Point mutations in a minibinder against NifX

The target is the nitrogen fixation protein NifX from Paenibacillus.

Target sequence: MKIAFTSDDGLTVNAHFGQSLQFAIYKMTRSGAVELLEIRRIPTDSGQDEHGKIAARIAAVEDCALVFLMQIGASAAARVTRKKIMPVKVPGGSSIEGQLRRLQEMLRGTPPLWLAKIFNEEEALEEGEKQNGRAGR

Starting binder sequence: SQQQEENDKELIKKVMKLAAALIAAGEEPTTEQFLEMVLKKYPETAARLGKAKQVVKDLMELLKQ

Folding the sequences together gives this model.
């Protein structure tokens, strides 16, 4: 699964979702292996209204299952959950590494139903893409 | 069964939607308080109380610090 961290420094969760300059994107496997995939920088919001700023940030995390943040507004929260993305509020300055370890601990035992569902749905989507012969788009 | 999988997915979606709304409102309920909120907002979940308790408990482990 992909996990977004609302992080202007790439090390800590330190921003409001609607105000972030970037997201750190990690991949976690069912076995608990983690990898930093990329830093997704948000383009300068010149000439954008508040709806457009939120839309840009939702698009930046659209393929993620979780987004860690300091705060999120009600409109953005409704929109991310409609896309099956769970916002996770943590104290400002919480380390990304610390949050990854918490998730790894959850996977070490019997995985929670919500977490197992994420992996099962991702595997089903990947299987459907292979059967359609359009993998790698 | 396929019906049970769909019911589980719907339950998880409802619980996650309420959790996200509470996060946006700045609410920090206990696990027990959050379960009560789920049952109040989605009374149909009482028919699957054991599963609702499990989903709520598991999600609160992520959301608690």
């Amino acid at each position: 699964m992909k996990i977004a961290f609302t992080s202007d420094d790439g090390l800590t969760v330190n921003a409001h979702f609607g105000q972030s300059l970037q997201f750190a994107i990690y991949k976690m496997t069912r076995s608990g292996a983690v990898e930093l995939l990329e830093i997704r920088r948000i383009p300068t919001d010149s000439g954008q209204d508040e709806h457009g700023k939120i839309a840009a940030r939702i698009a930046a995390v659209e393929d993620c299952a979780l987004v860690f943040l300091m705060q999120i507004g009600a409109s953005a929260a409704a929109r991310v959950t409609r896309k099956k993305i769970m916002p996770v509020k943590v104290p400002g300055g919480s380390s990304i590494e610390g949050q990854l370890r918490r998730l790894q601990e959850m996977l070490r035992g019997t995985p929670p139903l919500w977490l197992a569902k994420i992996f099962n749905e991702e595997e089903a989507l990947e299987e459907g893409e292979k059967q359609n012969g359009r993998a790698g788009r | 069964s396929q019906q049970q999988e769909e019911n589980d997915k719907e339950l998880i979606k409802k619980v996650m939607k309420l959790a996200a709304a509470l996060i946006a409102a700045g609410e920090e309920p206990t696990t027990e308080q959050f379960l009560e909120m789920v049952l109040k907002k989605y009374p149909e979940t009482a028919a699957r109380l054991g599963k609702a308790k499990q989903v709520v408990k598991d999600l609160m482990e992520l959301l608690k610090q």

All structures and changes in binding described here are computed predictions rather than measurements.

Round 1 tries M16K in helix 1 of the binder, where Met16 rests against the target's Met86. From what the model says, M16K likely diminishes binding by a large margin, so the starting design remains the parent sequence. The variant has no reliable docked position from which to read new contacts. A plausible reason is that lysine brings a charge into a nonpolar contact, where shedding water is costly.

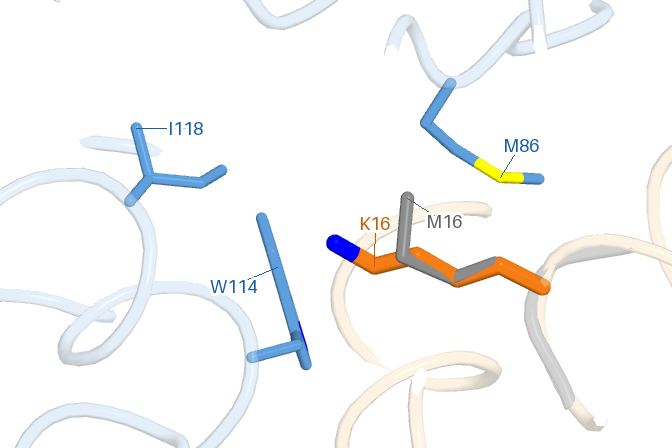
M16K overlaid on the parent's pose near target Met86, Trp114 and Ile118, with the old side chain gray, the new one orange and target residues blue. In every panel, a dashed line is a polar contact in that particular model; the discussion ignores those that don't recur across predictions.

Round 2 makes I12M, also in helix 1. The binder's Ile12 sits against target Leu113, Trp114 and Lys117. For the I12M variant, the predicted affinity declines sharply, and Ile12 stays. The model cannot place this binder with confidence. Methionine is still hydrophobic, so the problem may be shape: a longer, flexible chain replaces a compact, branched one.

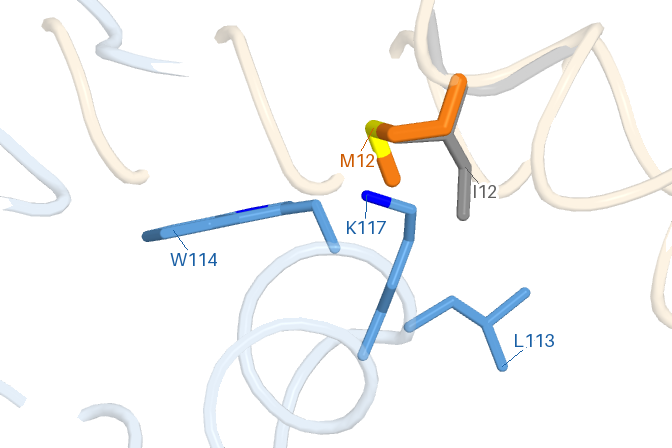
I12M overlaid on the parent's pose, with target Leu113, Trp114 and Lys117.

Round 3 moves to helix 4 with L62W. The binder's Leu62 touches target Val88, Met106 and Trp114, and its backbone hydrogen-bonds to Arg102. The prediction is that L62W makes the binder bind the target far worse, so it is dropped. No convincing complex emerges, probably because an indole ring is too large for the space leucine fills.

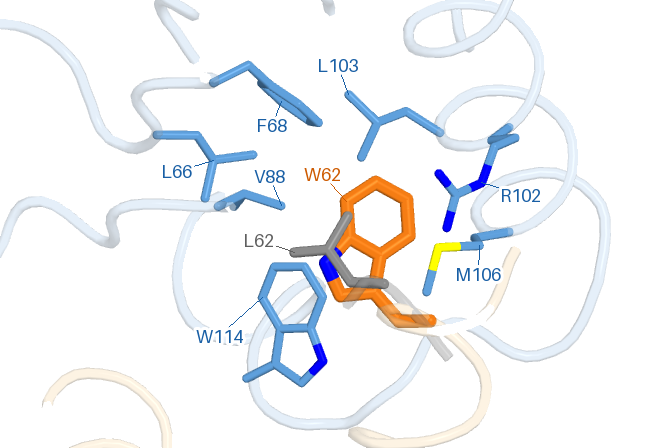
L62W among target residues including Val88, Arg102, Met106 and Trp114.

Round 4 tests I12Y, replacing the binder isoleucine that meets target Leu113, Trp114 and Lys117. With I12Y in place, the modelled binder appears to fall far short of the parent sequence, which is retained. Its placement on the target is uncertain. As with methionine, a side chain that reaches farther than isoleucine may not fit here.

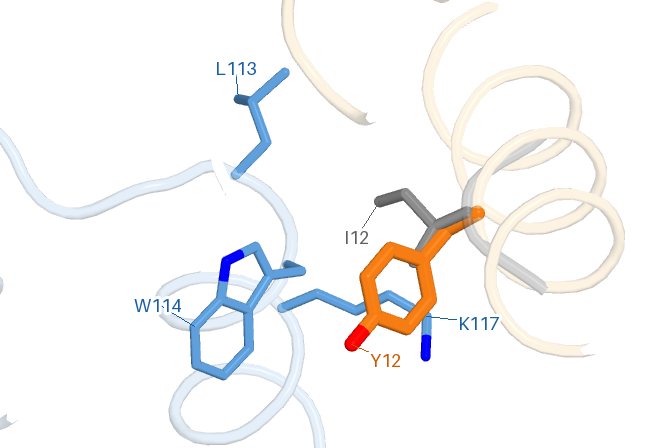
I12Y superimposed on the parent's pose beside target Leu113, Trp114 and Lys117.

Round 5 is V15M, at a helix 1 position where the binder makes no lasting contact with the target. Against the parent sequence, the V15M variant loses heavily on predicted affinity and is set aside. It yields no dependable binding mode, and the interface contacts do not explain why. One guess is that methionine disturbs the packing of the binder's own helices.

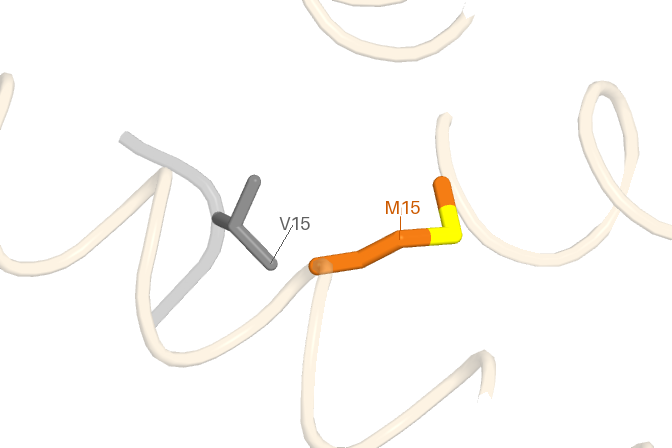
V15M on the binder, with no target residue near enough to draw.

Round 6 introduces I23E farther along helix 1, where the binder's Ile23 lies against target Lys89. According to the model, I23E likely weakens binding greatly, so the parent sequence stands. The bound arrangement is unresolved. Glutamate beside lysine might suggest a salt bridge, but lysine also has a long hydrocarbon stem, and isoleucine may be making use of that nonpolar surface.

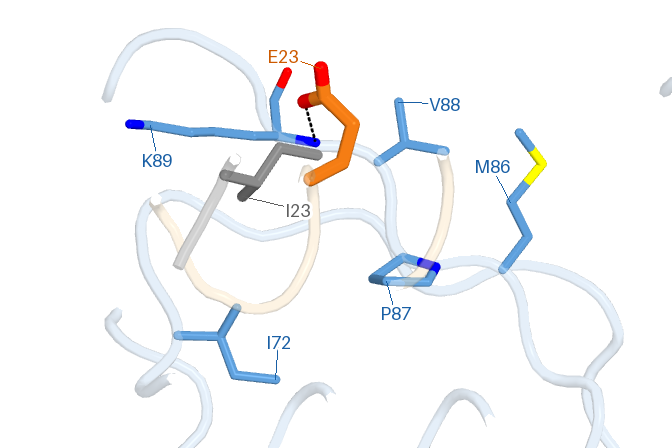
I23E with target Ile72, Met86, Pro87, Val88 and Lys89.

Round 7 tries I23W at the same contact with target Lys89. For this variant, computed affinity drops steeply, and the binder keeps Ile23. There is again no trustworthy pose. Taken with the glutamate result, this suggests that the site needs a side chain that is both nonpolar and moderate in size.

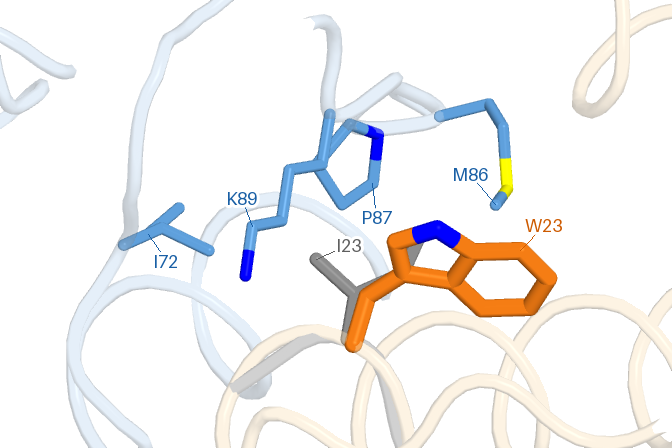
I23W laid over the parent's pose, with target Ile72, Met86, Pro87 and Lys89.

Round 8 makes L59V in helix 4, where the binder's Leu59 leans on target Trp114. L59V is predicted to make the binder bind much worse and is not carried forward. The model settles on no clear complex. Valine is a carbon shorter and less comfortable in a helix, so it could both fall short of the tryptophan and loosen helix 4.

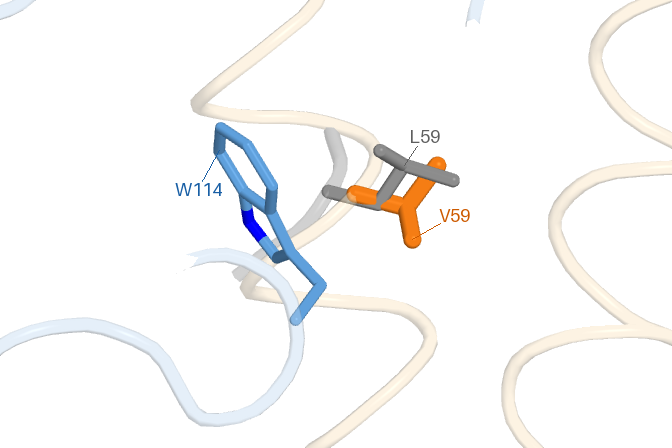
L59V overlaid on the parent's pose next to target Trp114.

Round 9 tests K51N, also in helix 4. The binder's Lys51 lies against target Leu113. With K51N in place, the binder is expected to underperform the parent sequence by a wide margin, so Lys51 stays. Its docking is too uncertain to assign contacts. Lysine's methylene groups probably cover the leucine in a way that short, polar asparagine cannot.

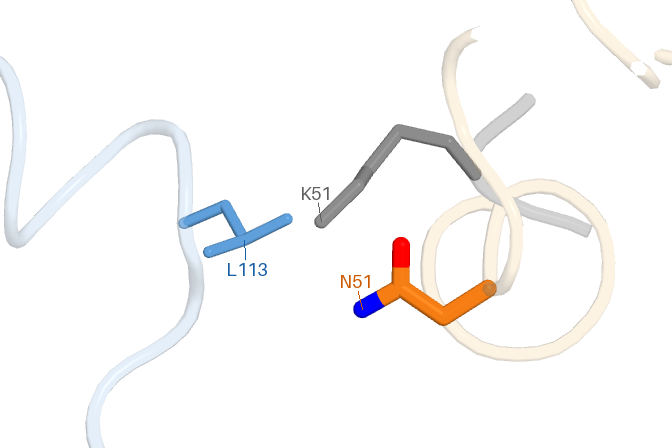
K51N superimposed on the parent's pose beside target Leu113.

Round 10 is E5D, near the start of helix 1, where the binder's Glu5 has no persistent target contact. Against the parent sequence, the E5D variant wins by a large margin on predicted affinity and becomes the new parent. Asp5 forms a salt bridge with target Lys117, and over in helix 4 the binder's Asp58 gains a hydrogen bond to the backbone of target Leu113. Since the charge is unchanged, the likely explanation is geometry: the shorter side chain holds its carboxylate where the lysine can meet it.

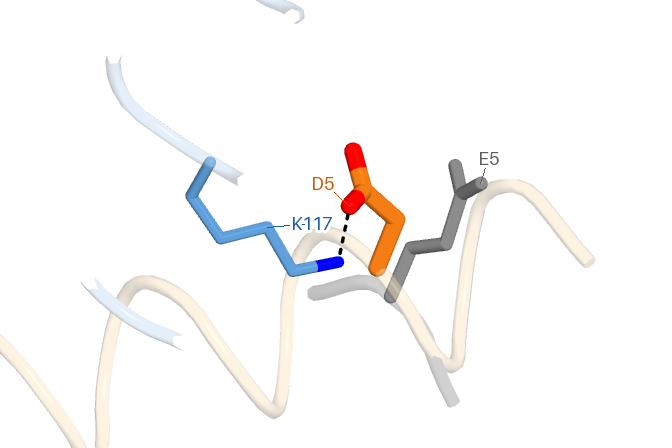
E5D shown with target Lys117.

Round 11 adds L59D to the parent sequence, which now carries Asp5. In this background the binder's Leu59 touches both Met86 and Trp114 of the target. From what the model says, L59D likely cuts binding severely, and it is discarded. No credible bound structure results. Aspartate would put a charge against two nonpolar side chains and, like valine, probably lacks leucine's reach.

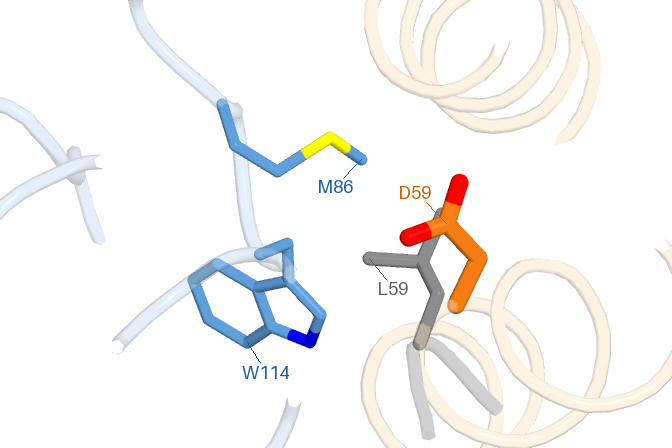
L59D laid over the parent's pose, with target Met86 and Trp114.

Round 12 tries Q54K in helix 4, where the binder's Gln54 only grazes target Leu113. For the Q54K variant, predicted affinity declines, so Gln54 is kept. Lys54 brushes the same leucine just as lightly, leaving the contacts with no explanation to offer. The added positive charge may be unwelcome near a target surface that carries lysine and arginine.

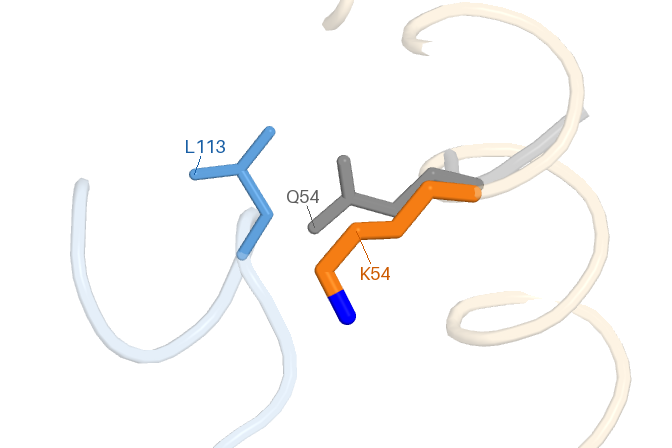
Q54K shown with target Leu113.

Round 13 makes L62I, changing the binder leucine that nestles among target Val88, Met106 and Trp114 and bonds through its backbone to Arg102. In the prediction, L62I makes the binder bind far more weakly, and Leu62 remains. The variant cannot be docked with any certainty. Isoleucine matches leucine in size but branches closer to the backbone, so this result and the tryptophan one point to a site that is selective about shape.

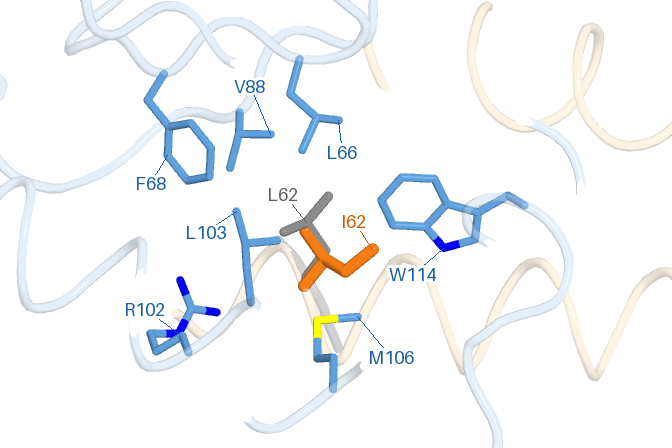
L62I overlaid on the parent's pose among target residues including Val88, Arg102, Met106 and Trp114.

Round 14 tests D5N, at the binder aspartate that pairs with target Lys117. With D5N in place, the binder appears in the model to bind less well than the parent sequence, so Asp5 is retained. Asn5 still reaches Lys117, but through a hydrogen bond instead of a salt bridge. The two side chains are nearly the same size, which suggests that charge matters here along with length.

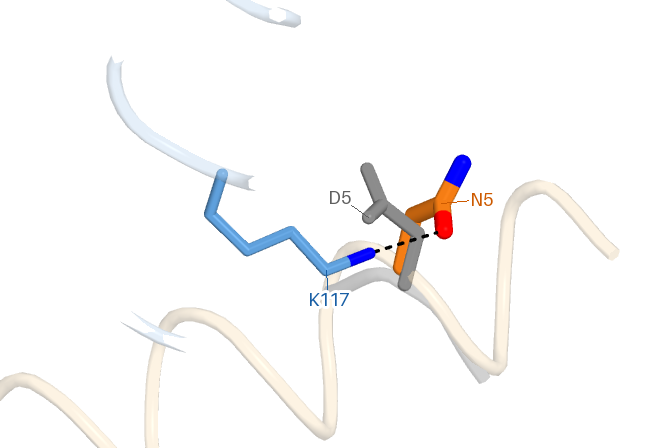
D5N shown with target Lys117.

Round 15 is D8E in helix 1. In the parent sequence, the binder's Asp8 both lies against target Lys117 and forms a salt bridge with it. Against that parent, the D8E variant loses badly on computed affinity and is dropped. It has no well-defined position on the target. The extra methylene may push the carboxylate past the lysine or crowd the interface.

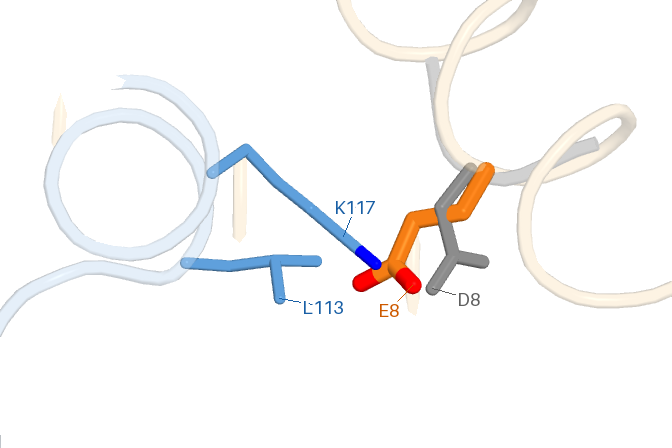
D8E superimposed on the parent's pose, with target Leu113 and Lys117.

Round 16 tries I12V, shortening the binder side chain that contacts target Leu113, Trp114 and Lys117. The model indicates that I12V likely diminishes binding, so Ile12 stays. Val12 touches the same three residues, and new contacts appear from binder Lys9, Lys17 and Val55 to target Lys117, Thr81 and Leu113, respectively. However, binder Asp5 and Asp8 both lose their salt bridges to Lys117, and Asp8 no longer rests against it. Valine seems to fit where methionine and tyrosine do not, but it may let the helix shift at the expense of those charge pairs.

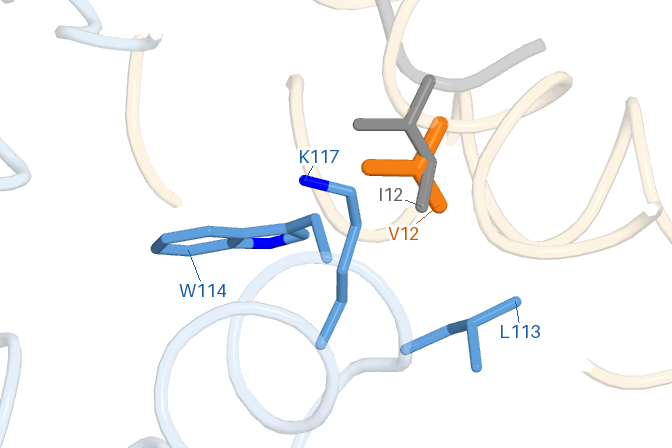
I12V with target Leu113, Trp114 and Lys117.

Round 17 makes K13H in helix 1, where the binder's Lys13 has no consistent contact with the target. For the K13H variant, predicted affinity improves, and the mutation is carried forward. His13 now rests against target Lys84. A mostly neutral ring can probably lie along that lysine without the repulsion that another lysine would meet.

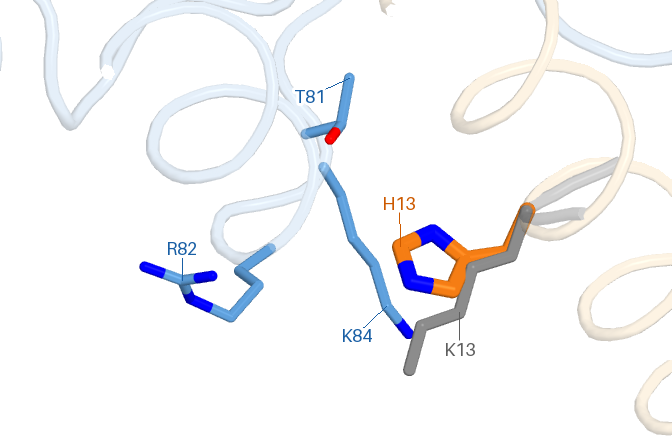
K13H with target Thr81, Arg82 and Lys84.

The best design overall combines E5D and K13H. It is predicted to bind far better than the starting sequence, and its interface is modelled with confidence.

Final binder sequence: SQQQDENDKELIHKVMKLAAALIAAGEEPTTEQFLEMVLKKYPETAARLGKAKQVVKDLMELLKQ

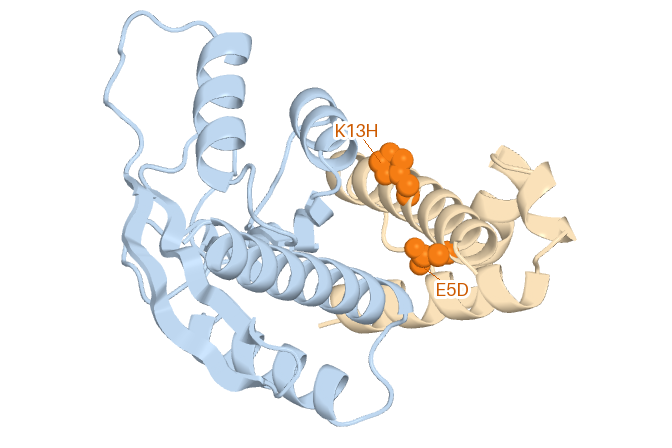
The whole final complex, with the target pale blue, the binder pale orange and the changed side chains, Asp5 and His13, as orange spheres.

For this target, the predictions favor a closely fitted nonpolar center supplied by helices 1 and 4. Binder Ile12, Leu59 and Leu62 gather around target Trp114, while binder Met16 and Leu59 cover target Met86. Position 12 does best with isoleucine, positions 59 and 62 with leucine, and position 16 with methionine rather than a charged lysine. Farther out, binder Ile23 against target Lys89 and binder Lys51 against target Leu113 both appear to use a lysine stem as a packing surface. Other binder contacts go untested, including Ala20 and Ala24 on nonpolar target residues, Leu63 on Met86 and Val88, and the final design's salt bridge from Lys9 to target Glu121.

Around that center, the predictions favor side chains suited to the target's lysines: short, negatively charged aspartates at binder positions 5 and 8 for Lys117, and histidine at 13 for Lys84. They disfavor the charges tried at binder positions 16, 23, 54 and 59, large aromatic rings at 12, 23 and 62, and methionine at 15, even though that position has no stable target contact. Conservative mutations deserve as much care as drastic ones, since a single methylene at position 5, 8 or 59, or a moved branch at 62, is enough to change predicted binding greatly.